The binder covers a surface of the archaeal sugar-specific transcriptional regulator TrmB that spans a helix, nearby strands and a loop. Arginines and lysines lie there alongside acidic residues, a tyrosine and a leucine. The binder is a nanobody, with three binding loops (CDR1, CDR2 and CDR3) on a supporting framework.

Target sequence: MGEDRERNEGGRFEPEHTDEDVLNAVRGHEPAGTKEVADELGIARQSADYRLRRLLDEGRVSKKKVGNSLVWSTEED

Starting nanobody: QVQLQESGGGLVQAGGSLRLSCAVSGIIFSSSYFYWYRQAPGKQRELVAIISDDGGTFYADSAKGRFTISRDNTKNTVYLQMDNLKPEDTAVYYCNALTGIEEYWGQGTQVTVSS

Computed backbone of the complex, before any changes:
Amino acid sequence: MGEDRERNEGGRFEPEHTDEDVLNAVRGHEPAGTKEVADELGIARQSADYRLRRLLDEGRVSKKKVGNSLVWSTEED
Amino acid sequence: QVQLQESGGGLVQAGGSLRLSCAVSGIIFSSSYFYWYRQAPGKQRELVAIISDDGGTFYADSAKGRFTISRDNTKNTVYLQMDNLKPEDTAVYYCNALTGIEEYWGQGTQVTVSS
């Protein structure tokens, strides 16, 4: 998908994503790991971590321990 | 026992700077992710900055360009350098750690920015 805006100024391209794009990445892997979301969106792990924690605070995802993993699930169907 | 102890808060004039510290014990520091959150009176807690175990960072828009998160693995300490402070930065600032799948929180340090 093309964008009118300039590429990421940091010298490393990171695509822009809506909250819905993040939620879809979670749904596609549910229960989703932070790295899985990051890899699908083509962003750094800490970038995905930030987006997921914001959505958690908004009540749009939940975080759960499953075995030795921390995973995300959507609260909206 | 796990301890996250914040320090460095206080009263500062607008435009000033503060450096917060979070001294960490009882967890494997080098493999932990660290976060600074803040909460102003009557507002929801806000994630301000993230630093990963390999030093990658991310900042909320409200912090970008003014705040810097850093870590010192030899001192087991996380920092938040806050520059060009504004009255809206007034809040209790919390250090948060993710180690494996466990999360830990500090008790917070008050930052008050007067005009």
């Amino acid at each position: 998908m093309g964008e009118d805006r300039e590429r990421n100024e940091g010298g490393r391209f990171e695509p822009e994503h809506t909250d819905e794009d993040v939620l879809n990445a979670v749904r596609g892997h549910e229960p989703a790991g932070t790295k899985e979301v990051a890899d699908e969106l083509g962003i750094a792990r800490q970038s995905a971590d930030y987006r997921l924690r914001r959505l958690l605070d908004e009540g749009r995802v939940s975080k759960k321990k499953v075995g030795n993993s921390l995973v995300w699930s959507t609260e909206e169907d | 026992q796990v301890q996250l102890q914040e320090s460095g808060g206080g009263l500062v004039q607008a435009g000033g700077s503060l450096r917060l510290s979070c001294a960490v014990s009882g967890i494997i520091f080098s493999s932990s992710y660290f976060y600074w959150y803040r909460q102003a009176p009557g507002k929801q807690r806000e994630l301000v900055a993230i630093i990963s175990d390999d030093g990658g960072t991310f900042y909320a828009d409200s912090a970008k360009g003014r705040f810097t998160i850093s870590r010192d693995n030899t001192k087991n300490t996380v920092y938040l350098q806050m520059d060009n402070l504004k009255p809206e930065d007034t809040a209790v600032y919390y250090c948060n750690a993710l180690t494996g799948i466990e999360e830990y929180w500090g008790q917070g340090t008050q930052v008050t920015v007067s005009s």

Every structure and binding change described here is a computational prediction rather than an observation. Numbering runs sequentially along each chain and follows no antibody scheme. Each round mutates the working design, meaning the best nanobody so far.

## Round 1: position 35

In CDR1, Tyr35 lies against the target's Asp49 and Arg53 and hydrogen-bonds to both. What follows from mutating tyrosine 35 to asparagine?

Result: Predicted affinity falls sharply, and the starting design stays. The variant cannot be placed reliably on the target. Asparagine can form hydrogen bonds, but probably lacks the reach and broad surface of the tyrosine ring.

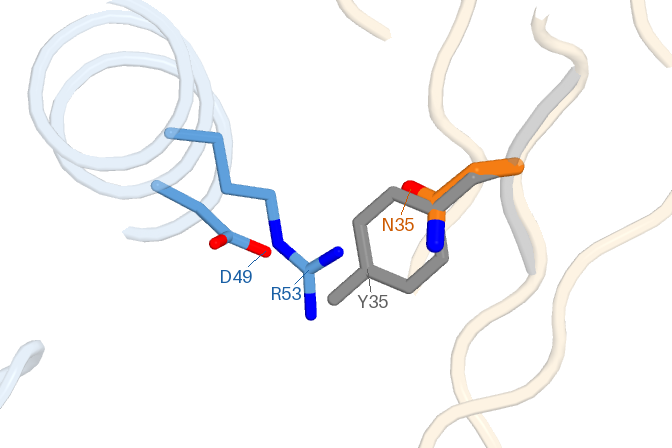
Tyrosine 35 to asparagine, overlaid on the earlier design's pose, with the old side chain gray, the new one orange and target Asp49 and Arg53 blue. Each close-up shows one of several predicted models, with close polar atoms joined by dashes; the discussion ignores those that don't recur across predictions.

## Round 2: position 98

Leu98 in CDR3 rests against the target's Leu70. What does changing leucine 98 to glutamate do?

Result: Predicted binding is improved, and the mutation is kept. Glu98 still touches Leu70 and forms salt bridges with target Arg45, Arg53 and Lys63. The binder's Gly100 gains a backbone hydrogen bond to Leu70, while its Ile101 loses contact with target Ser69 and Leu70. The gain likely comes from placing a negative charge among positive ones.

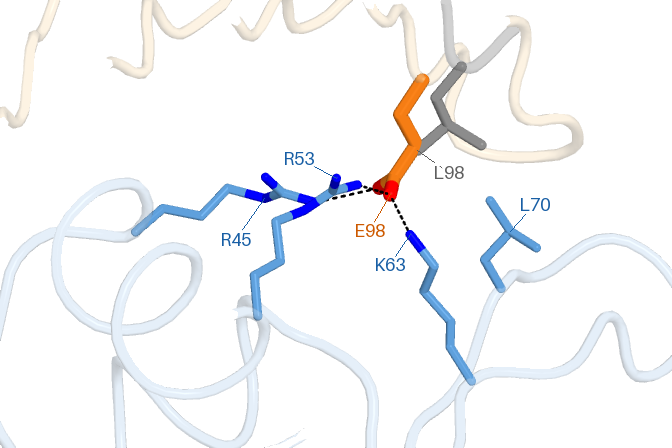
Leucine 98 to glutamate, with target Arg45, Arg53, Lys63 and Leu70.

## Round 3: positions 33 and 52

Tyr33 in CDR1 leans on target Arg45, and Ser52 in CDR2 hydrogen-bonds to target Gln46. How do tyrosine 33 to aspartate and serine 52 to histidine fare together?

Result: Computed binding goes up, and both join the working design. Asp33 forms a salt bridge with Arg45, though it sits near the target's similarly charged Asp49. His52 fits against Arg45, Gln46 and Asp49, hydrogen-bonding to the arginine and the aspartate.

Elsewhere, binder Asp53 pairs with target Arg45, and binder Glu98 and Thr99 engage target Lys65. Glu98 leaves Leu70, and the binder's Tyr37 and Asn96 lose hydrogen bonds to target Arg53. A richer network around Arg45 may explain the gain, but neither mutation can take sole credit.

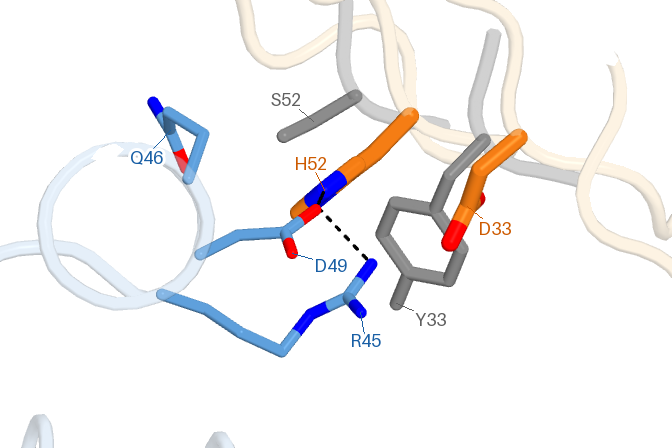
Tyrosine 33 to aspartate and serine 52 to histidine, with target Arg45, Gln46 and Asp49.

## Round 4: position 56

Gly56 in CDR2 only grazes target Gln46. What comes of mutating glycine 56 to leucine?

Result: Predicted binding is essentially unchanged, so glycine stays. The leucine settles against Gln46, but the salt bridge from binder Asp53 to target Arg45 is lost. These effects may cancel.

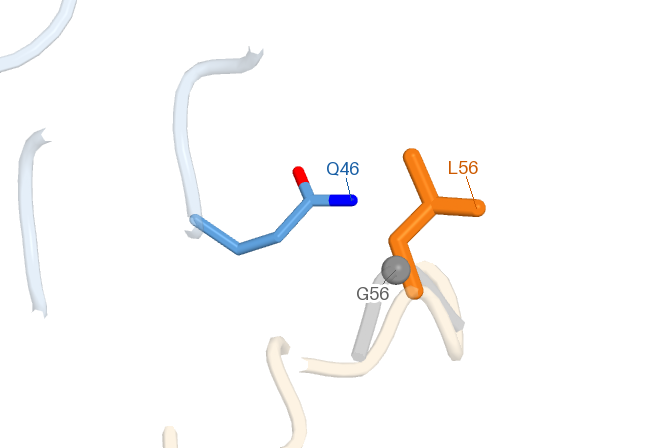
Glycine 56 to leucine, with target Gln46.

## Round 5: position 98

The binder's Glu98 now pairs with target Arg53, Lys63 and Lys65. What is the effect of glutamate 98 to aspartate?

Result: Predicted affinity falls, and glutamate is retained. Asp98 bridges only to Arg53, and the backbone of binder Thr99 loses its hydrogen bond to Lys65. The charge is the same, so a side chain one carbon shorter probably fits this site less well.

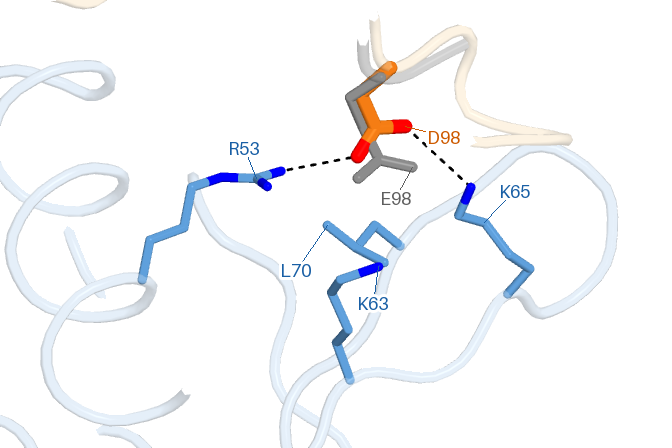
Glutamate 98 to aspartate, with target Arg53, Lys63, Lys65 and Leu70.

## Round 6: position 100

Gly100 in CDR3 makes glancing contact with target Lys65, Gly67 and Asn68. How does the design respond to glycine 100 to asparagine?

Result: The mutation is predicted to be advantageous and is carried forward. Asn100 lies against Asn68, and binder Glu98 regains contact with target Leu70, although binder Glu103 loses its salt bridge to target Arg53. A side chain here plausibly lets CDR3 sit more snugly against the target's loop.

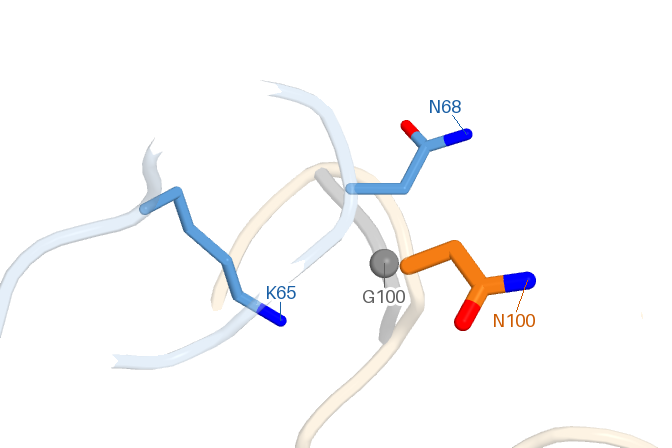
Glycine 100 to asparagine, with target Lys65 and Asn68.

## Round 7: positions 52 and 98

Binder His52 touches target Gln46 and hydrogen-bonds to Arg45 and Asp49. Binder Glu98 bridges to target Arg53, Lys63 and Lys65 while resting on Lys65 and Leu70. What happens with histidine 52 to serine plus glutamate 98 to aspartate?

Result: Computed binding goes down steeply, and neither is adopted. Ser52 merely brushes Arg45. Asp98 keeps the salt bridges but rests on Arg53 instead of Lys65 and Leu70. Losing the histidine's contacts probably matters, though this round alone cannot divide the cost.

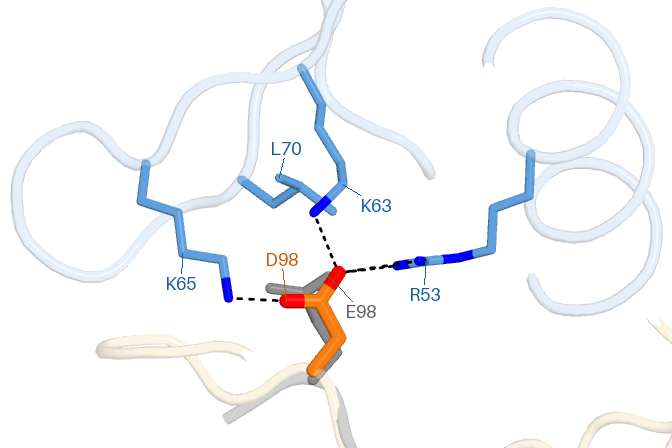
Glutamate 98 to aspartate, one of the paired mutations, with target Arg53, Lys63, Lys65 and Leu70.

## Round 8: position 50

Ile50 in CDR2 sits against Asp49 and Tyr50 on the target's helix. What does isoleucine 50 to valine do?

Result: The change is predicted to be tolerated, with no clear gain, so isoleucine remains. Val50 gives up Asp49 but still meets Tyr50, suggesting that nonpolar contact with the tyrosine is what counts here.

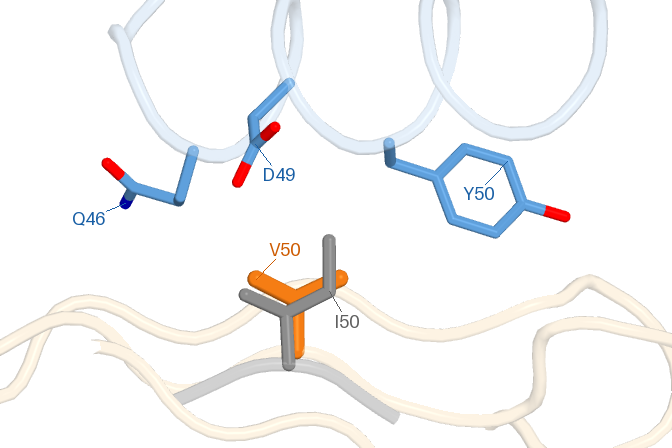
Isoleucine 50 to valine, with target Gln46, Asp49 and Tyr50.

## Round 9: positions 58 and 103

Phe58 in CDR2 covers target Gln46, Ser47 and Tyr50, and Glu103 in CDR3 pairs with target Lys63. How do phenylalanine 58 to valine and glutamate 103 to proline fare?

Result: Predicted binding is greatly reduced, and both are discarded. No dependable arrangement of the complex emerges. Valine offers less surface than the ring, while proline removes a charge and restricts the backbone, so either or both could be responsible.

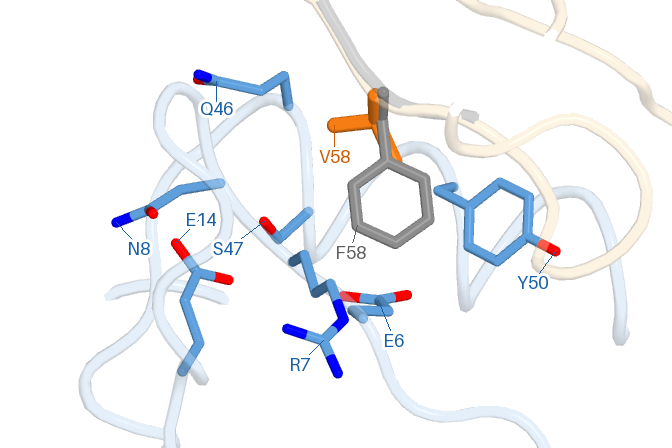
Phenylalanine 58 to valine, with target residues including Gln46, Ser47 and Tyr50.

## Round 10: position 52

Binder His52 nestles among target Arg45, Gln46 and Asp49, with hydrogen bonds to the charged pair. What follows from histidine 52 to aspartate?

Result: Computed binding goes down, and histidine stays. Asp52 scarcely reaches Arg45 and Gln46, and binder Asp53 loses its salt bridge to Arg45. An acid might seem suited to an arginine, but this one is probably too small to replace the ring and may be repelled by Asp49.

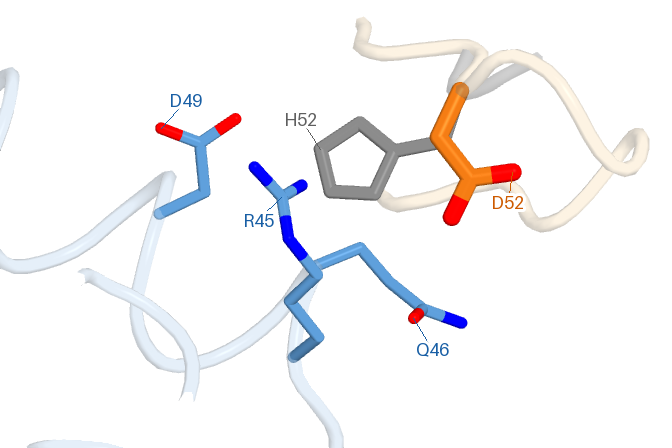
Histidine 52 to aspartate, with target Arg45, Gln46 and Asp49.

## Round 11: position 50

The binder's Ile50 contacts target Asp49 and Tyr50. What is the effect of isoleucine 50 to threonine?

Result: The mutation is predicted to be severely damaging and is dropped. Thr50 makes no lasting contact with the target. Target Arg45 loses its packing with binder His52 and its salt bridge with binder Asp53, while binder Asp33 is no longer close to Asp49. Threonine is about the size of the tolerated valine, so its polar hydroxyl is the likely problem.

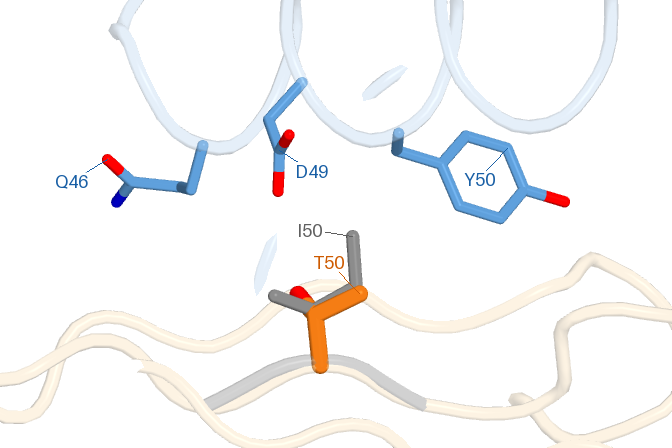
Isoleucine 50 to threonine, with target Gln46, Asp49 and Tyr50.

## Round 12: position 35

Binder Tyr35 still lies against target Asp49 and Arg53, hydrogen-bonding to each. What comes of tyrosine 35 to aspartate?

Result: Predicted affinity falls a long way, so tyrosine is retained. The variant's placement on the target is uncertain. Like asparagine, aspartate probably cannot fill the ring's space, and its charge may also conflict with Asp49.

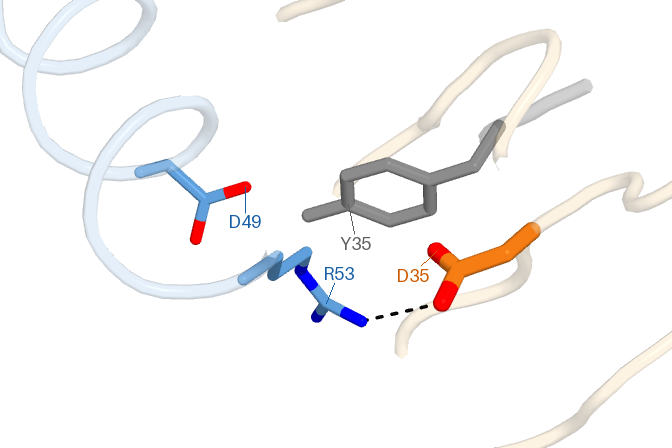
Tyrosine 35 to aspartate, with target Asp49 and Arg53.

## Round 13: positions 98 and 100

In CDR3, Glu98 engages target Arg53, Lys63, Lys65 and Leu70, and Asn100 touches target Asn68. What happens when glutamate 98 to aspartate accompanies asparagine 100 to aspartate?

Result: Predicted binding is reduced, and the working design stands. Asp98 holds the salt bridges but shifts its packing to Arg53, while Asp100 only skims target Lys65, Gly67 and Asn68. A looser fit at either position could account for the loss.

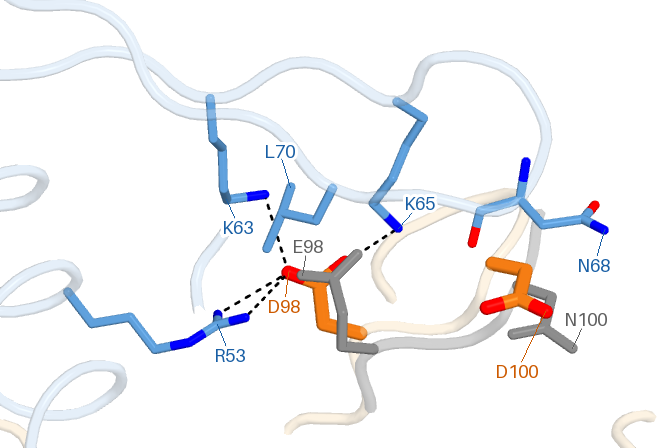
Glutamate 98 to aspartate and asparagine 100 to aspartate, with target Arg53, Lys63, Lys65, Asn68 and Leu70.

## Round 14: position 98

Binder Glu98 lies along target Lys65 and Leu70 and pairs with Arg53, Lys63 and Lys65. What does glutamate 98 to aspartate do alone, now that the binder carries Asn100?

Result: Predicted affinity falls, and glutamate stays. Asp98 keeps the same charged partners but rests on Arg53 in place of Lys65 and Leu70, which suggests that glutamate's length matters for packing too. The loss is milder than in round 7, implying that removing His52 adds to the damage there.

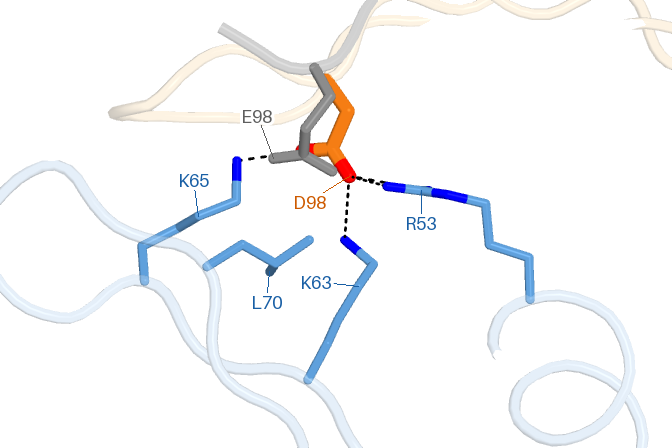
Glutamate 98 to aspartate, shown with target Arg53, Lys63, Lys65 and Leu70.

## Round 15: position 98

Binder Glu98 meets both the target's nonpolar Leu70 and its charged Arg53, Lys63 and Lys65. How does glutamate 98 to phenylalanine fare?

Result: Computed binding goes down sharply, and the mutation is set aside. Phe98 touches Leu70 but can form no salt bridges, and binder Thr99 loses its hydrogen bond to Lys65. Binder Glu103 pairs with Arg53 again, apparently too little to make up for the missing charge.

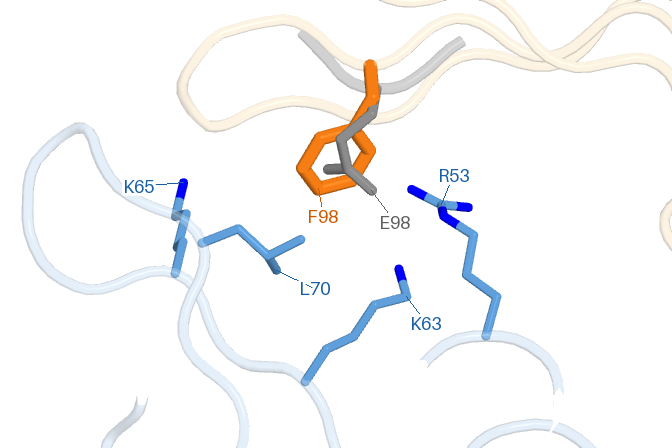
Glutamate 98 to phenylalanine, with target Arg53, Lys63, Lys65 and Leu70.

## Round 16: position 55

Gly55 in CDR2 has no consistent contact with the target. What follows from glycine 55 to leucine?

Result: Predicted affinity stays about level, and glycine remains. The leucine finds no regular partner either, which may explain the lack of effect. Binder His52 and Asp54 gain hydrogen bonds to target Gln46, without evident benefit.

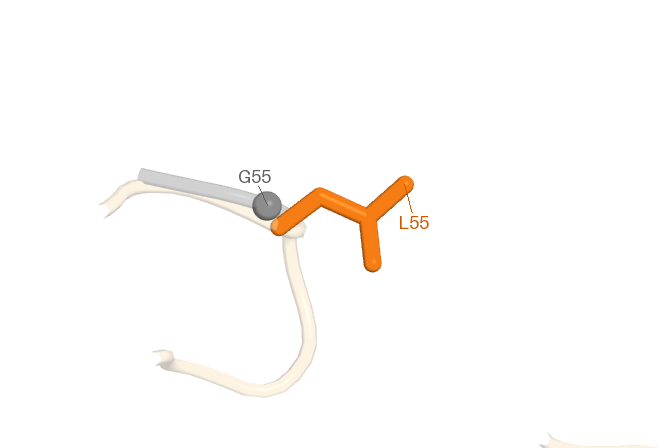
Glycine 55 to leucine, with no target residue near enough to draw.

## Round 17: positions 35 and 58

Binder Tyr35 holds target Asp49 and Arg53, while binder Phe58 lies over target Gln46, Ser47 and Tyr50. What is the effect of tyrosine 35 to isoleucine with phenylalanine 58 to leucine?

Result: The pair is predicted to be highly damaging and is not kept. The modelled complex is too uncertain to show new contacts. Nonpolar side chains seem unable to stand in for both rings, but given the earlier losses at position 35, the role of Leu58 is unknown.

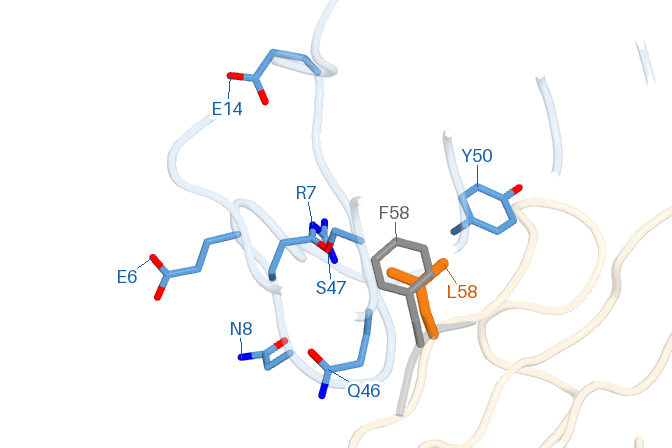
Phenylalanine 58 to leucine, with target residues including Gln46, Ser47 and Tyr50.

## Round 18: positions 56 and 57

Gly56 and Thr57 in CDR2 each lightly brush target Gln46. What comes of glycine 56 to leucine together with threonine 57 to tyrosine?

Result: Predicted binding is about unchanged, and neither is adopted. Leu56 meets target Asn8 and Gln46. Tyr57 lies against target Asn8 and Glu9 and makes a backbone hydrogen bond with Gly10, while binder Phe58 reaches target Gly10 and Gly11. Binder Asp53 again loses its salt bridge to target Arg45. That loss may offset the gains, or contacts with the target's possibly flexible N-terminal stretch may be worth little.

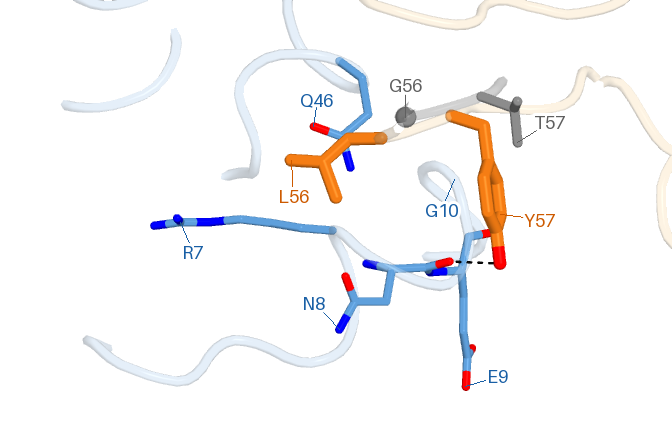
Glycine 56 to leucine and threonine 57 to tyrosine, with target Arg7, Asn8, Glu9, Gly10 and Gln46.

## The resulting design

The best design overall carries tyrosine 33 to aspartate, serine 52 to histidine, leucine 98 to glutamate and glycine 100 to asparagine. Its predicted binding is greatly improved over the start, and its interface is modelled with confidence.

Final nanobody: QVQLQESGGGLVQAGGSLRLSCAVSGIIFSSSDFYWYRQAPGKQRELVAIIHDDGGTFYADSAKGRFTISRDNTKNTVYLQMDNLKPEDTAVYYCNAETNIEEYWGQGTQVTVSS

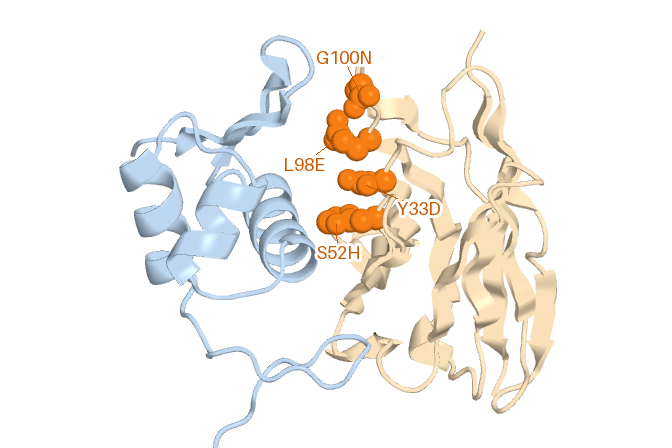
The whole final complex, with the target pale blue, the binder pale orange and the side chains that differ from the start as orange spheres.

## What does this target want from a binder?

Against the target's helix, the predictions favor rings and nonpolar contact: tyrosine at binder position 35 for target Asp49 and Arg53, isoleucine or valine at 50 for target Tyr50, and histidine at 52 for target Arg45, Gln46 and Asp49. Binder Phe58 also covers this helix, and binder Asp33 and Asp53 pair with Arg45, though none of these is tested alone.

In CDR3, they favor glutamate at 98, which combines a negative charge for target Arg53, Lys63 and Lys65 with the length to touch Leu70, and asparagine at 100 against target Asn68.

They argue against shrinking the binder's Tyr35 or His52, making position 50 polar, and shortening Glu98 or removing its charge. Extra bulk at binder positions 55 to 57 brings no predicted gain. Despite the target's many positive charges, an acidic side chain appears to help only where its shape also fits.